# Mutating a nanobody against a GntR-family regulator

The target is a GntR-family DNA-binding transcriptional regulator from Actinomycetes: MPRVTLVPNIRPVHLPEARQAIPHVHAYLRECILDGTLKPGTKLSQVSLARQLGISRTPLREVLRMLQEEGLVEIEPNQRTRVAGLDPQELDDIYATRILQETLALSMTIGGFGSGLRDEAERLLATLRAAAKDGDFTAWFAAHGDYHRLLTSGAGEAMQRRLRVLADRTIRYIRIYQLSEPDDWQTVGDEEHARILEALVAGDERAALSGMGRHLARTALRVLGDCAPDYAPVAVPHALALIDRD

Starting nanobody, numbered sequentially along the chain: QVQLVESGGGLVQTGGSLRLSCAASGRFFEFLNVGWFRQAPGKEREFVSSIRFDGSKTFYANSVKGRFTISRDNAKNTVYLQMNSLKAEDTAVYYCAASNRGSVRLIGPSYYDYWGQGTQVTVSS

Predicted structure:
């Protein structure tokens, strides 16, 4: 048998039918990329992956194309595929945009923040804390996303859609780098989420907007420091200064 | 702009202790990493220790590891360097510096954008 260069940490998937191969393999590989099982820059040999996954190359090519459209893999000129690298300038720009747009959306939410939204926000924070205690990071990220979406729910639908796209583009950076470090990010993040909610309940718009902006900035700067130690952030500091004018 | 002012230097005997403070004024100091550097006469500034903006990571030069402890209090906009078991070779002007770059392992002075004026530490036998 010829030597086969295996893709690290990939296990066979059990597929009941061939028609289900694409969505099943897509979900599996996407999760592997997002949780760091497949690290940035990992070569994704189509021959090796097909063998390891127990599928033919045709459905695998479609899965890789879907991952490319999502920004999770790169296809090079010679058809070689790799897990997409990390781009610190892109991350800086995305978080700066999120700071400005999420604080705008939060300001549009404050006026309608009543007991129903308060109760749901408290439920989501309790869910976050339980997931953190259990080490269930998939549940944590889902509840975290729902919390941010609740706090931006007063914005128009087009703005909410753009915010979701931006947030999705940052998920792999957070999952790869936050999970590989000491677990103080959960404690600090929880305190920040709670302070934002306290400000909303008190009707303190300035505190809520500053709290959200500082929360996003802290997250960005931690990830940038871990993934690009020589990079000097530009966009995030500008965005923070614009929303925190004291 | 952040302005940094060191204090706590002085004359101390070998084996003694000093605590340096770096007080910051200006905005967003809680998002800057802080390093301590020192410079003896005729020598280049050398890295001593650094601390991440959120206090979660620290880094030490080998010559001071185990003897020096860096800490920060962001509510007071202040970083501390506790120096124990001082040796003659610790004699230098000590500088506090701040960087918007994220790693505590950046030991080159060129990575730091804000600098204090320095405080003299003299260790005598």
């Amino acid at each position: 048998m010829p030597r086969v260069t295996l893709v690290p940490n990939i296990r066979p998937v059990h597929l009941p039918e061939a028609r289900q191969a694409i969505p099943h393999v897509h979900a599996y590989l996407r999760e592997c990329i997002l949780d760091g099982t497949l690290k940035p820059g990992t070569k994704l040999s189509q021959v090796s992956l097909a063998r390891q996954l127990g599928i033919s190359r045709t459905p695998l090519r479609e899965v890789l194309r879907m991952l490319q459209e999502e920004g999770l893999v790169e296809i090079e000129p010679n058809q070689r595929t790799r897990v997409a690298g990390l781009d610190p300038q892109e991350l800086d720009d995305i978080y700066a945009t999120r700071i400005l747009q999420e604080t705008l959306a939060l300001s549009m939410t404050i006026g309608g923040f009543g007991s129903g939204l308060r109760d749901e926000a408290e439920r989501l924070l309790a869910t976050l804390r339980a997931a953190a205690k259990d080490g269930d990071f998939t549940a944590w990220f889902a509840a975290h996303g729902d919390y941010h979406r609740l706090l931006t729910s007063g914005a128009g639908e087009a703005m909410q859609r753009r915010l979701r796209v931006l947030a999705d583009r940052t998920i792999r950076y957070i999952r790869i780098y936050q999970l590989s470090e000491p677990d103080d990010w959960q404690t600090v993040g929880d305190e920040e989420h709670a302070r934002i909610l306290e400000a909303l309940v008190a009707g303190d718009e300035r505190a809520a907007l500053s709290g959200m902006g500082r929360h996003l900035a802290r997250t960005a700067l931690r990830v940038l420091g871990d993934c690009a130690p020589d990079y000097a952030p530009v966009a995030v500091p500008h965005a923070l200064a614009l929303i925190d004018r004291d | 702009q952040v302005q940094l002012v060191e204090s706590g230097g002085g004359l101390v005997q070998t084996g003694g202790s000093l605590r340096l403070s770096c007080a910051a004024s200006g905005r967003f100091f809680e998002f800057l990493n802080v390093g301590w550097f020192r410079q003896a006469p005729g020598k280049e500034r050398e890295f001593v220790s650094s601390i991440r903006f959120d206090g979660s990571k620290t880094f030490y030069a080998n010559s001071v590891k185990g003897r020096f402890t860096i800490s920060r209090d962001n509510a007071k906009n202040t970083v501390y360097l506790q120096m124990n078991s001082l040796k003659a070779e610790d004699t230098a002007v000590y500088y506090c510096a701040a960087s918007n770059r994220g790693s505590v392992r950046l030991i080159g002075p060129s990575y730091y954008d804000y600098w204090g004026q320095g405080t003299q530490v003299t260790v005598s036998s």

All structures and effects described here are computed predictions, and none has been checked by experiment.

1. With Glu30Ser and Tyr111Phe in the nanobody, predicted affinity fell relative to the starting design, which remained the incumbent. In CDR1, Glu30 had formed a salt bridge with target Arg214, while Tyr111 in CDR3 only grazed target Asp230. The variant could not be placed reliably, but losing the charge pair was a plausible cost.

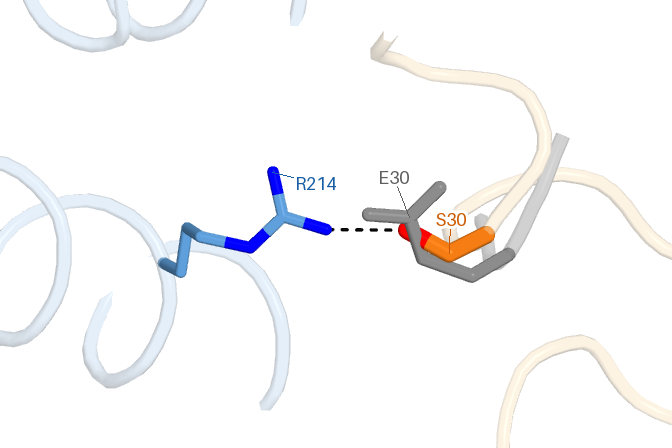
Glu30Ser beside target Arg214, with the old side chain in gray, the new one in orange and target residues in blue. Dashes in these pictures mark polar contacts in a single prediction; the text follows the consensus of the predictions, so the two can differ.

2. Asp54Glu with Arg101Thr was computed to be unfavorable. Asp54 in CDR2 had paired with target Arg222 while lying near the like-charged target Asp184. Arg101 in CDR3 had rested against target Asp230 and Ala232, hydrogen-bonding to the Asp230 backbone. The new binding geometry was uncertain, leaving the cause unresolved.

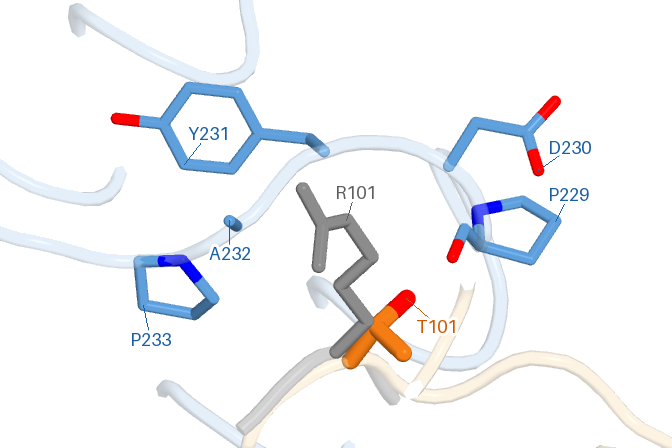
Arg101Thr with target residues Pro229 to Pro233.

3. Phe28Gln and Arg52Trp together were predicted to diminish binding sharply. Phe28 in CDR1 had nestled among target Arg214, Leu240, Ala241 and Asp244, and Arg52 in CDR2 had formed a salt bridge with target Asp226. No dependable model emerged, but the pair gave up both a nonpolar ring and a complementary charge.

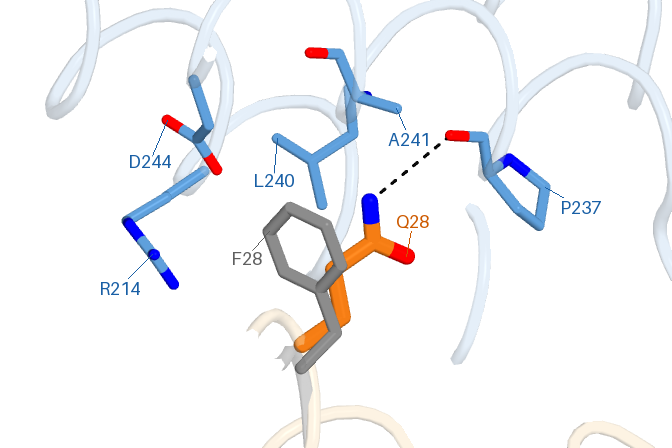
Phe28Gln among target Arg214, Leu240, Ala241 and Asp244.

4. For Arg52Lys with Ser56Asp, the predicted effect was negative. Lysine kept the charge that had paired with target Asp226 but had less reach and fewer hydrogen-bond donors. Aspartate added charge to a CDR2 position that had brushed target Asp184 and Arg222. An uncertain pose prevented tracing the loss to either mutation.

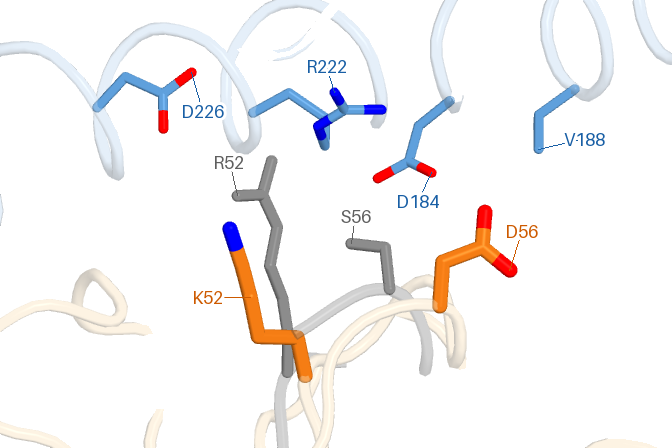
Arg52Lys and Ser56Asp near target Asp184, Arg222 and Asp226.

5. Arg27Lys, Ser103Asn and Leu106Asn raised predicted affinity substantially, and this variant became the incumbent. In CDR1, Arg27 had hydrogen-bonded to the backbone of target Asp244, whereas Lys27 formed a salt bridge with its side chain. In CDR3, Ser103 had simply leaned on target Pro229, whereas Asn103 hydrogen-bonded to that residue's backbone and to target Asp230. Asn106 gave up leucine's contact with Pro229, while nanobody Gly102 and Tyr111 gained hydrogen bonds to its backbone. This richer polar network probably helped, though no single mutation could be credited.

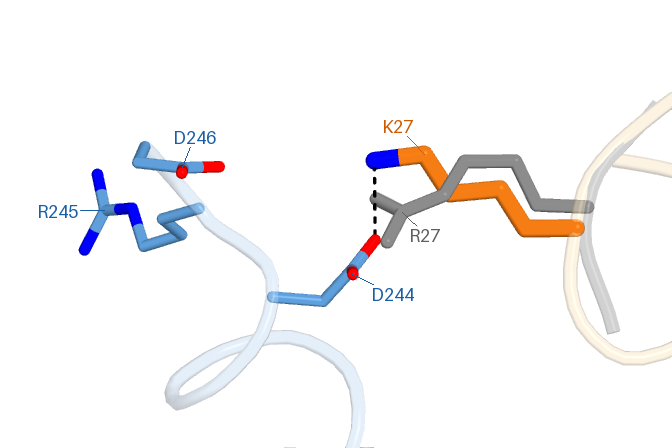
Arg27Lys beside target Asp244, Arg245 and Asp246.

6. Tyr111Thr alone was computed to be unfavorable against the new incumbent. Tyrosine had hydrogen-bonded to target Asp230 and the Pro229 backbone, while threonine made no lasting contact. Nanobody Asn100 also loosened from target Ala232 and Pro233. Threonine's hydroxyl apparently lacked the reach that the ring provided.

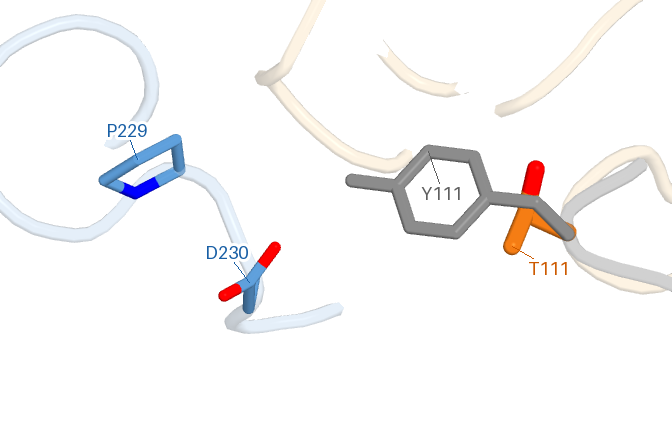
Tyr111Thr near target Pro229 and Asp230.

7. Ser56Glu with Asn100Ser was predicted to boost binding, and both were carried forward. Glu56 lay against target Asp184 despite their like charges, and Ser100 kept only a light touch where Asn100 had engaged target Ala232 and Pro233. Nanobody Arg52 gained a hydrogen bond to the backbone of target Gly225, but the contacts did not clearly explain the improvement.

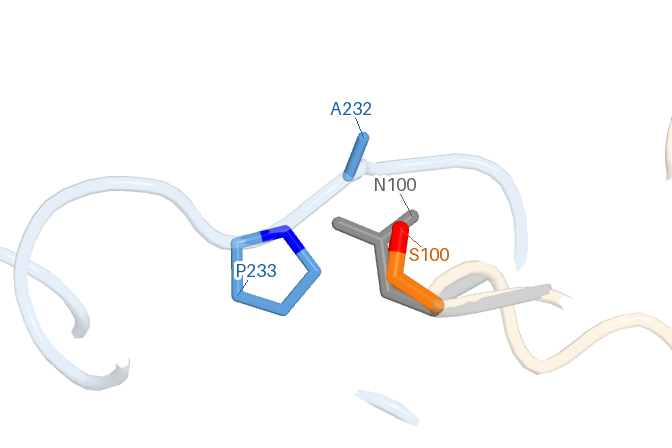
Asn100Ser beside target Ala232 and Pro233.

8. Predicted affinity fell steeply with Phe53Met and Tyr111Asn. Phe53 in CDR2 had lain against Leu221 and Arg222 on a target helix, and Tyr111 had bonded to the target loop at Pro229 and Asp230. The complex could not be modelled with confidence, though flexible methionine and short asparagine may both have been poor substitutes for rings.

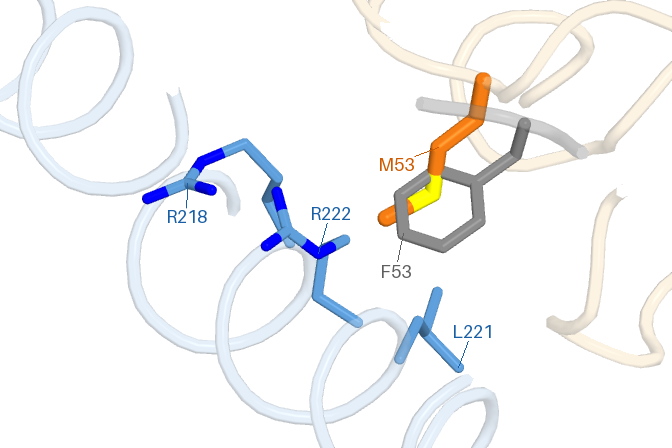
Phe53Met facing target Arg218, Leu221 and Arg222.

9. Combining Phe53Trp, Ser100Tyr and Arg101Met had a strongly negative predicted effect. Larger side chains replaced Phe53, against target Leu221 and Arg222, and Ser100, which had skimmed target Tyr231 to Pro233. Methionine removed a positive charge beside target Asp230. Crowding was possible, but no trustworthy pose was available to show it.

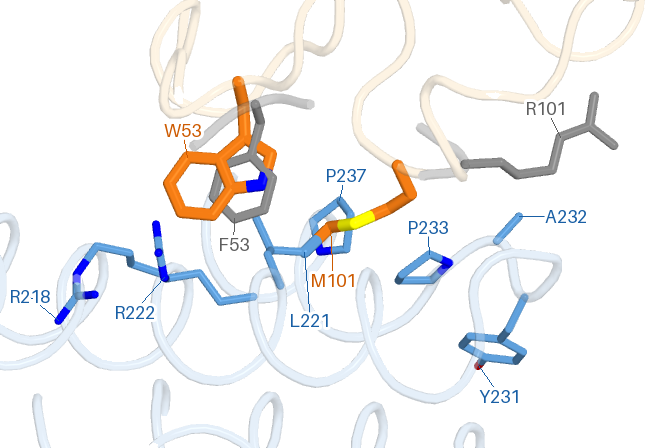
Arg101Met and Phe53Trp with target Arg218, Leu221, Arg222 and Tyr231 to Pro233.

10. Lys27Arg, Asn103Ser and Tyr111Ser were predicted to diminish binding. The first two restored starting residues, forfeiting the salt bridge to target Asp244 and the hydrogen bonds from position 103 to target Pro229 and Asp230. Ser111 lost hold of that same loop, echoing variant 6, and nanobody Arg52 switched from target Asp226 to Asp184.

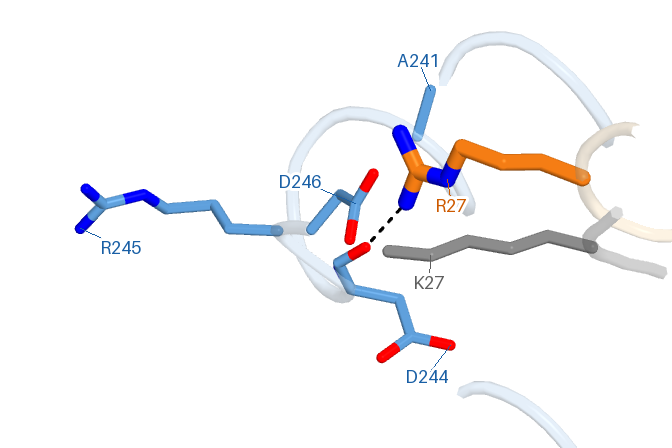
Lys27Arg near target Ala241, Asp244, Arg245 and Asp246.

11. Asn103Gln by itself caused a large fall in predicted affinity. Asparagine had fitted against target Pro229 and Asp230, hydrogen-bonding to both. Glutamine offers the same amide one methylene farther out, so although its placement was uncertain, the result suggested that length mattered here.

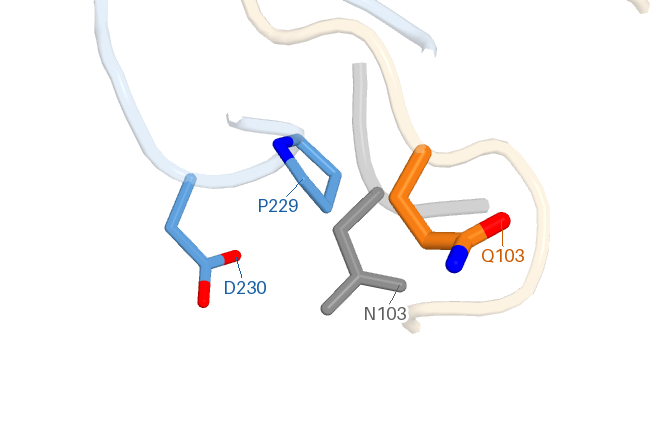
Asn103Gln beside target Pro229 and Asp230.

12. Predicted affinity rose with Gly102Leu, which joined the incumbent. Glycine had offered a backbone hydrogen bond to target Pro229, whereas leucine settled against target Leu224, Gly225 and Pro233, where a helix gives way to a loop. Covering this nonpolar patch apparently outweighed losing that bond and some contacts from nanobody Arg101 and Asn103.

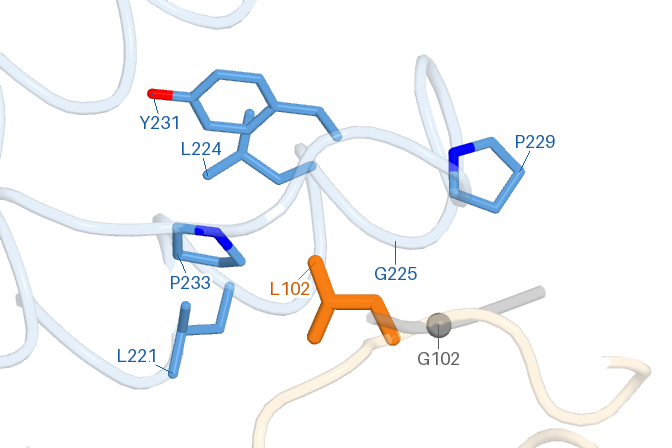
Gly102Leu among target Leu224, Gly225, Pro229 and Pro233.

13. Phe31Tyr was computed to be highly unfavorable. In CDR1, Phe31 had sat among target Arg214, Ala217, Arg218, Leu221 and Leu240. Tyrosine kept the last three but lost Arg214 and Ala217, and nanobody Phe28 also parted from Arg214. The added hydroxyl probably did not fit this snug, largely nonpolar site.

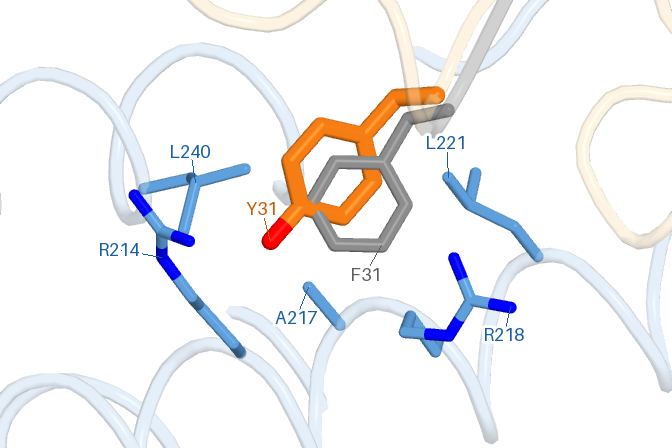
Phe31Tyr among target Arg214, Ala217, Arg218, Leu221 and Leu240.

14. With Phe31Trp, Phe53Asp and Leu102Arg, the predicted effect was severely negative, and no reliable complex emerged. Each replaced a hydrophobic contact, adding bulk near target Ala217 or charge near target Leu221 and Leu224. Any of these mismatches could have contributed.

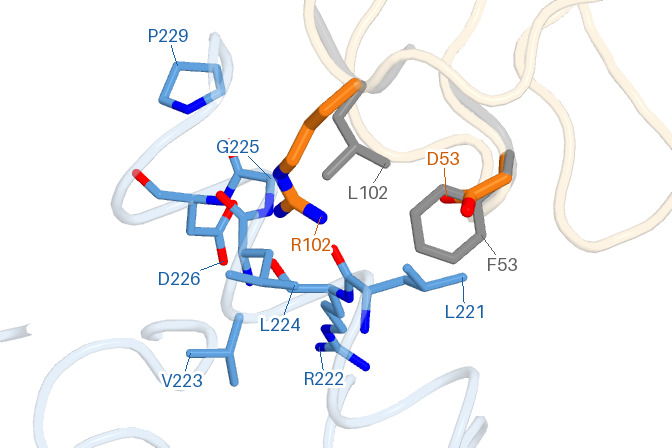
Leu102Arg and Phe53Asp laid onto the incumbent's pose, with target Leu221 to Asp226 and Pro229.

15. Phe53Arg with Leu102Ala was predicted to diminish binding greatly. Arginine put a positive charge where phenylalanine had met target Arg222, and alanine was likely too small to cover target Leu224, Gly225 and Pro233. Both explanations remained tentative because the pose was uncertain.

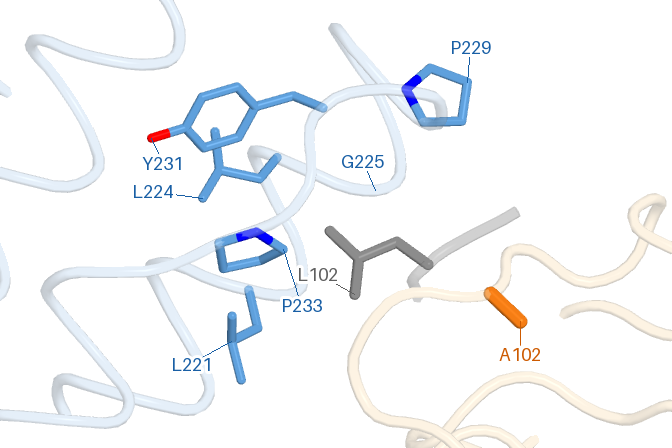
Leu102Ala laid onto the incumbent's pose, near target Leu224, Gly225 and Pro233.

16. Phe53Glu and Asn106His lowered predicted affinity markedly. Glu53 formed salt bridges with target Arg218 and Arg222 but abandoned Leu221, while His106 met target Pro229 where asparagine had only grazed Asp230. The pose shifted, separating nanobody Arg52 from target Asp226 and Leu102 from target Leu224. The new charge pairs apparently could not repay these losses.

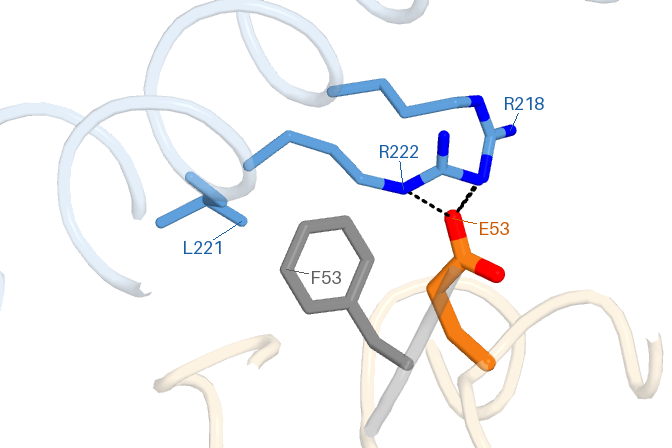
Phe53Glu facing target Arg218, Leu221 and Arg222.

The best design overall was variant 12, carrying Arg27Lys, Ser56Glu, Asn100Ser, Gly102Leu, Ser103Asn and Leu106Asn. Its interface was confidently modelled, and its predicted affinity was far above that of the starting nanobody.

Final sequence: QVQLVESGGGLVQTGGSLRLSCAASGKFFEFLNVGWFRQAPGKEREFVSSIRFDGEKTFYANSVKGRFTISRDNAKNTVYLQMNSLKAEDTAVYYCAASSRLNVRNIGPSYYDYWGQGTQVTVSS

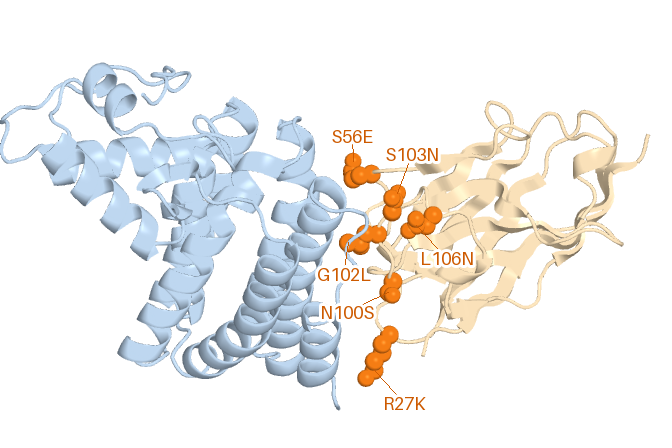
The final complex, with the target in pale blue, the nanobody in pale orange and side chains that differ from the start as orange spheres.

The predictions favored a closely fitted hydrophobic core: nanobody Phe28 and Phe31 against the target helices bearing Ala217, Leu221 and Leu240, Phe53 on target Leu221 and Arg222, and Leu102 over target Leu224, Gly225 and Pro233. Around it, they favored complementary charges, with nanobody Lys27, Glu30 and Arg52 facing target Asp244, Arg214 and Asp226, respectively. At the target's Pro229 and Asp230 loop, they preferred the short amide of nanobody Asn103 and retention of Tyr111, although that tyrosine was not among the final model's main contacts.

The clearest changes to avoid, each tried alone, were adding a hydroxyl at nanobody position 31, lengthening the amide at 103 and replacing the tyrosine at 111 with a short side chain. Every variant that replaced Phe53 also fared far worse in the predictions, though always alongside other mutations, so they favored keeping that ring even where a charged residue could form new salt bridges.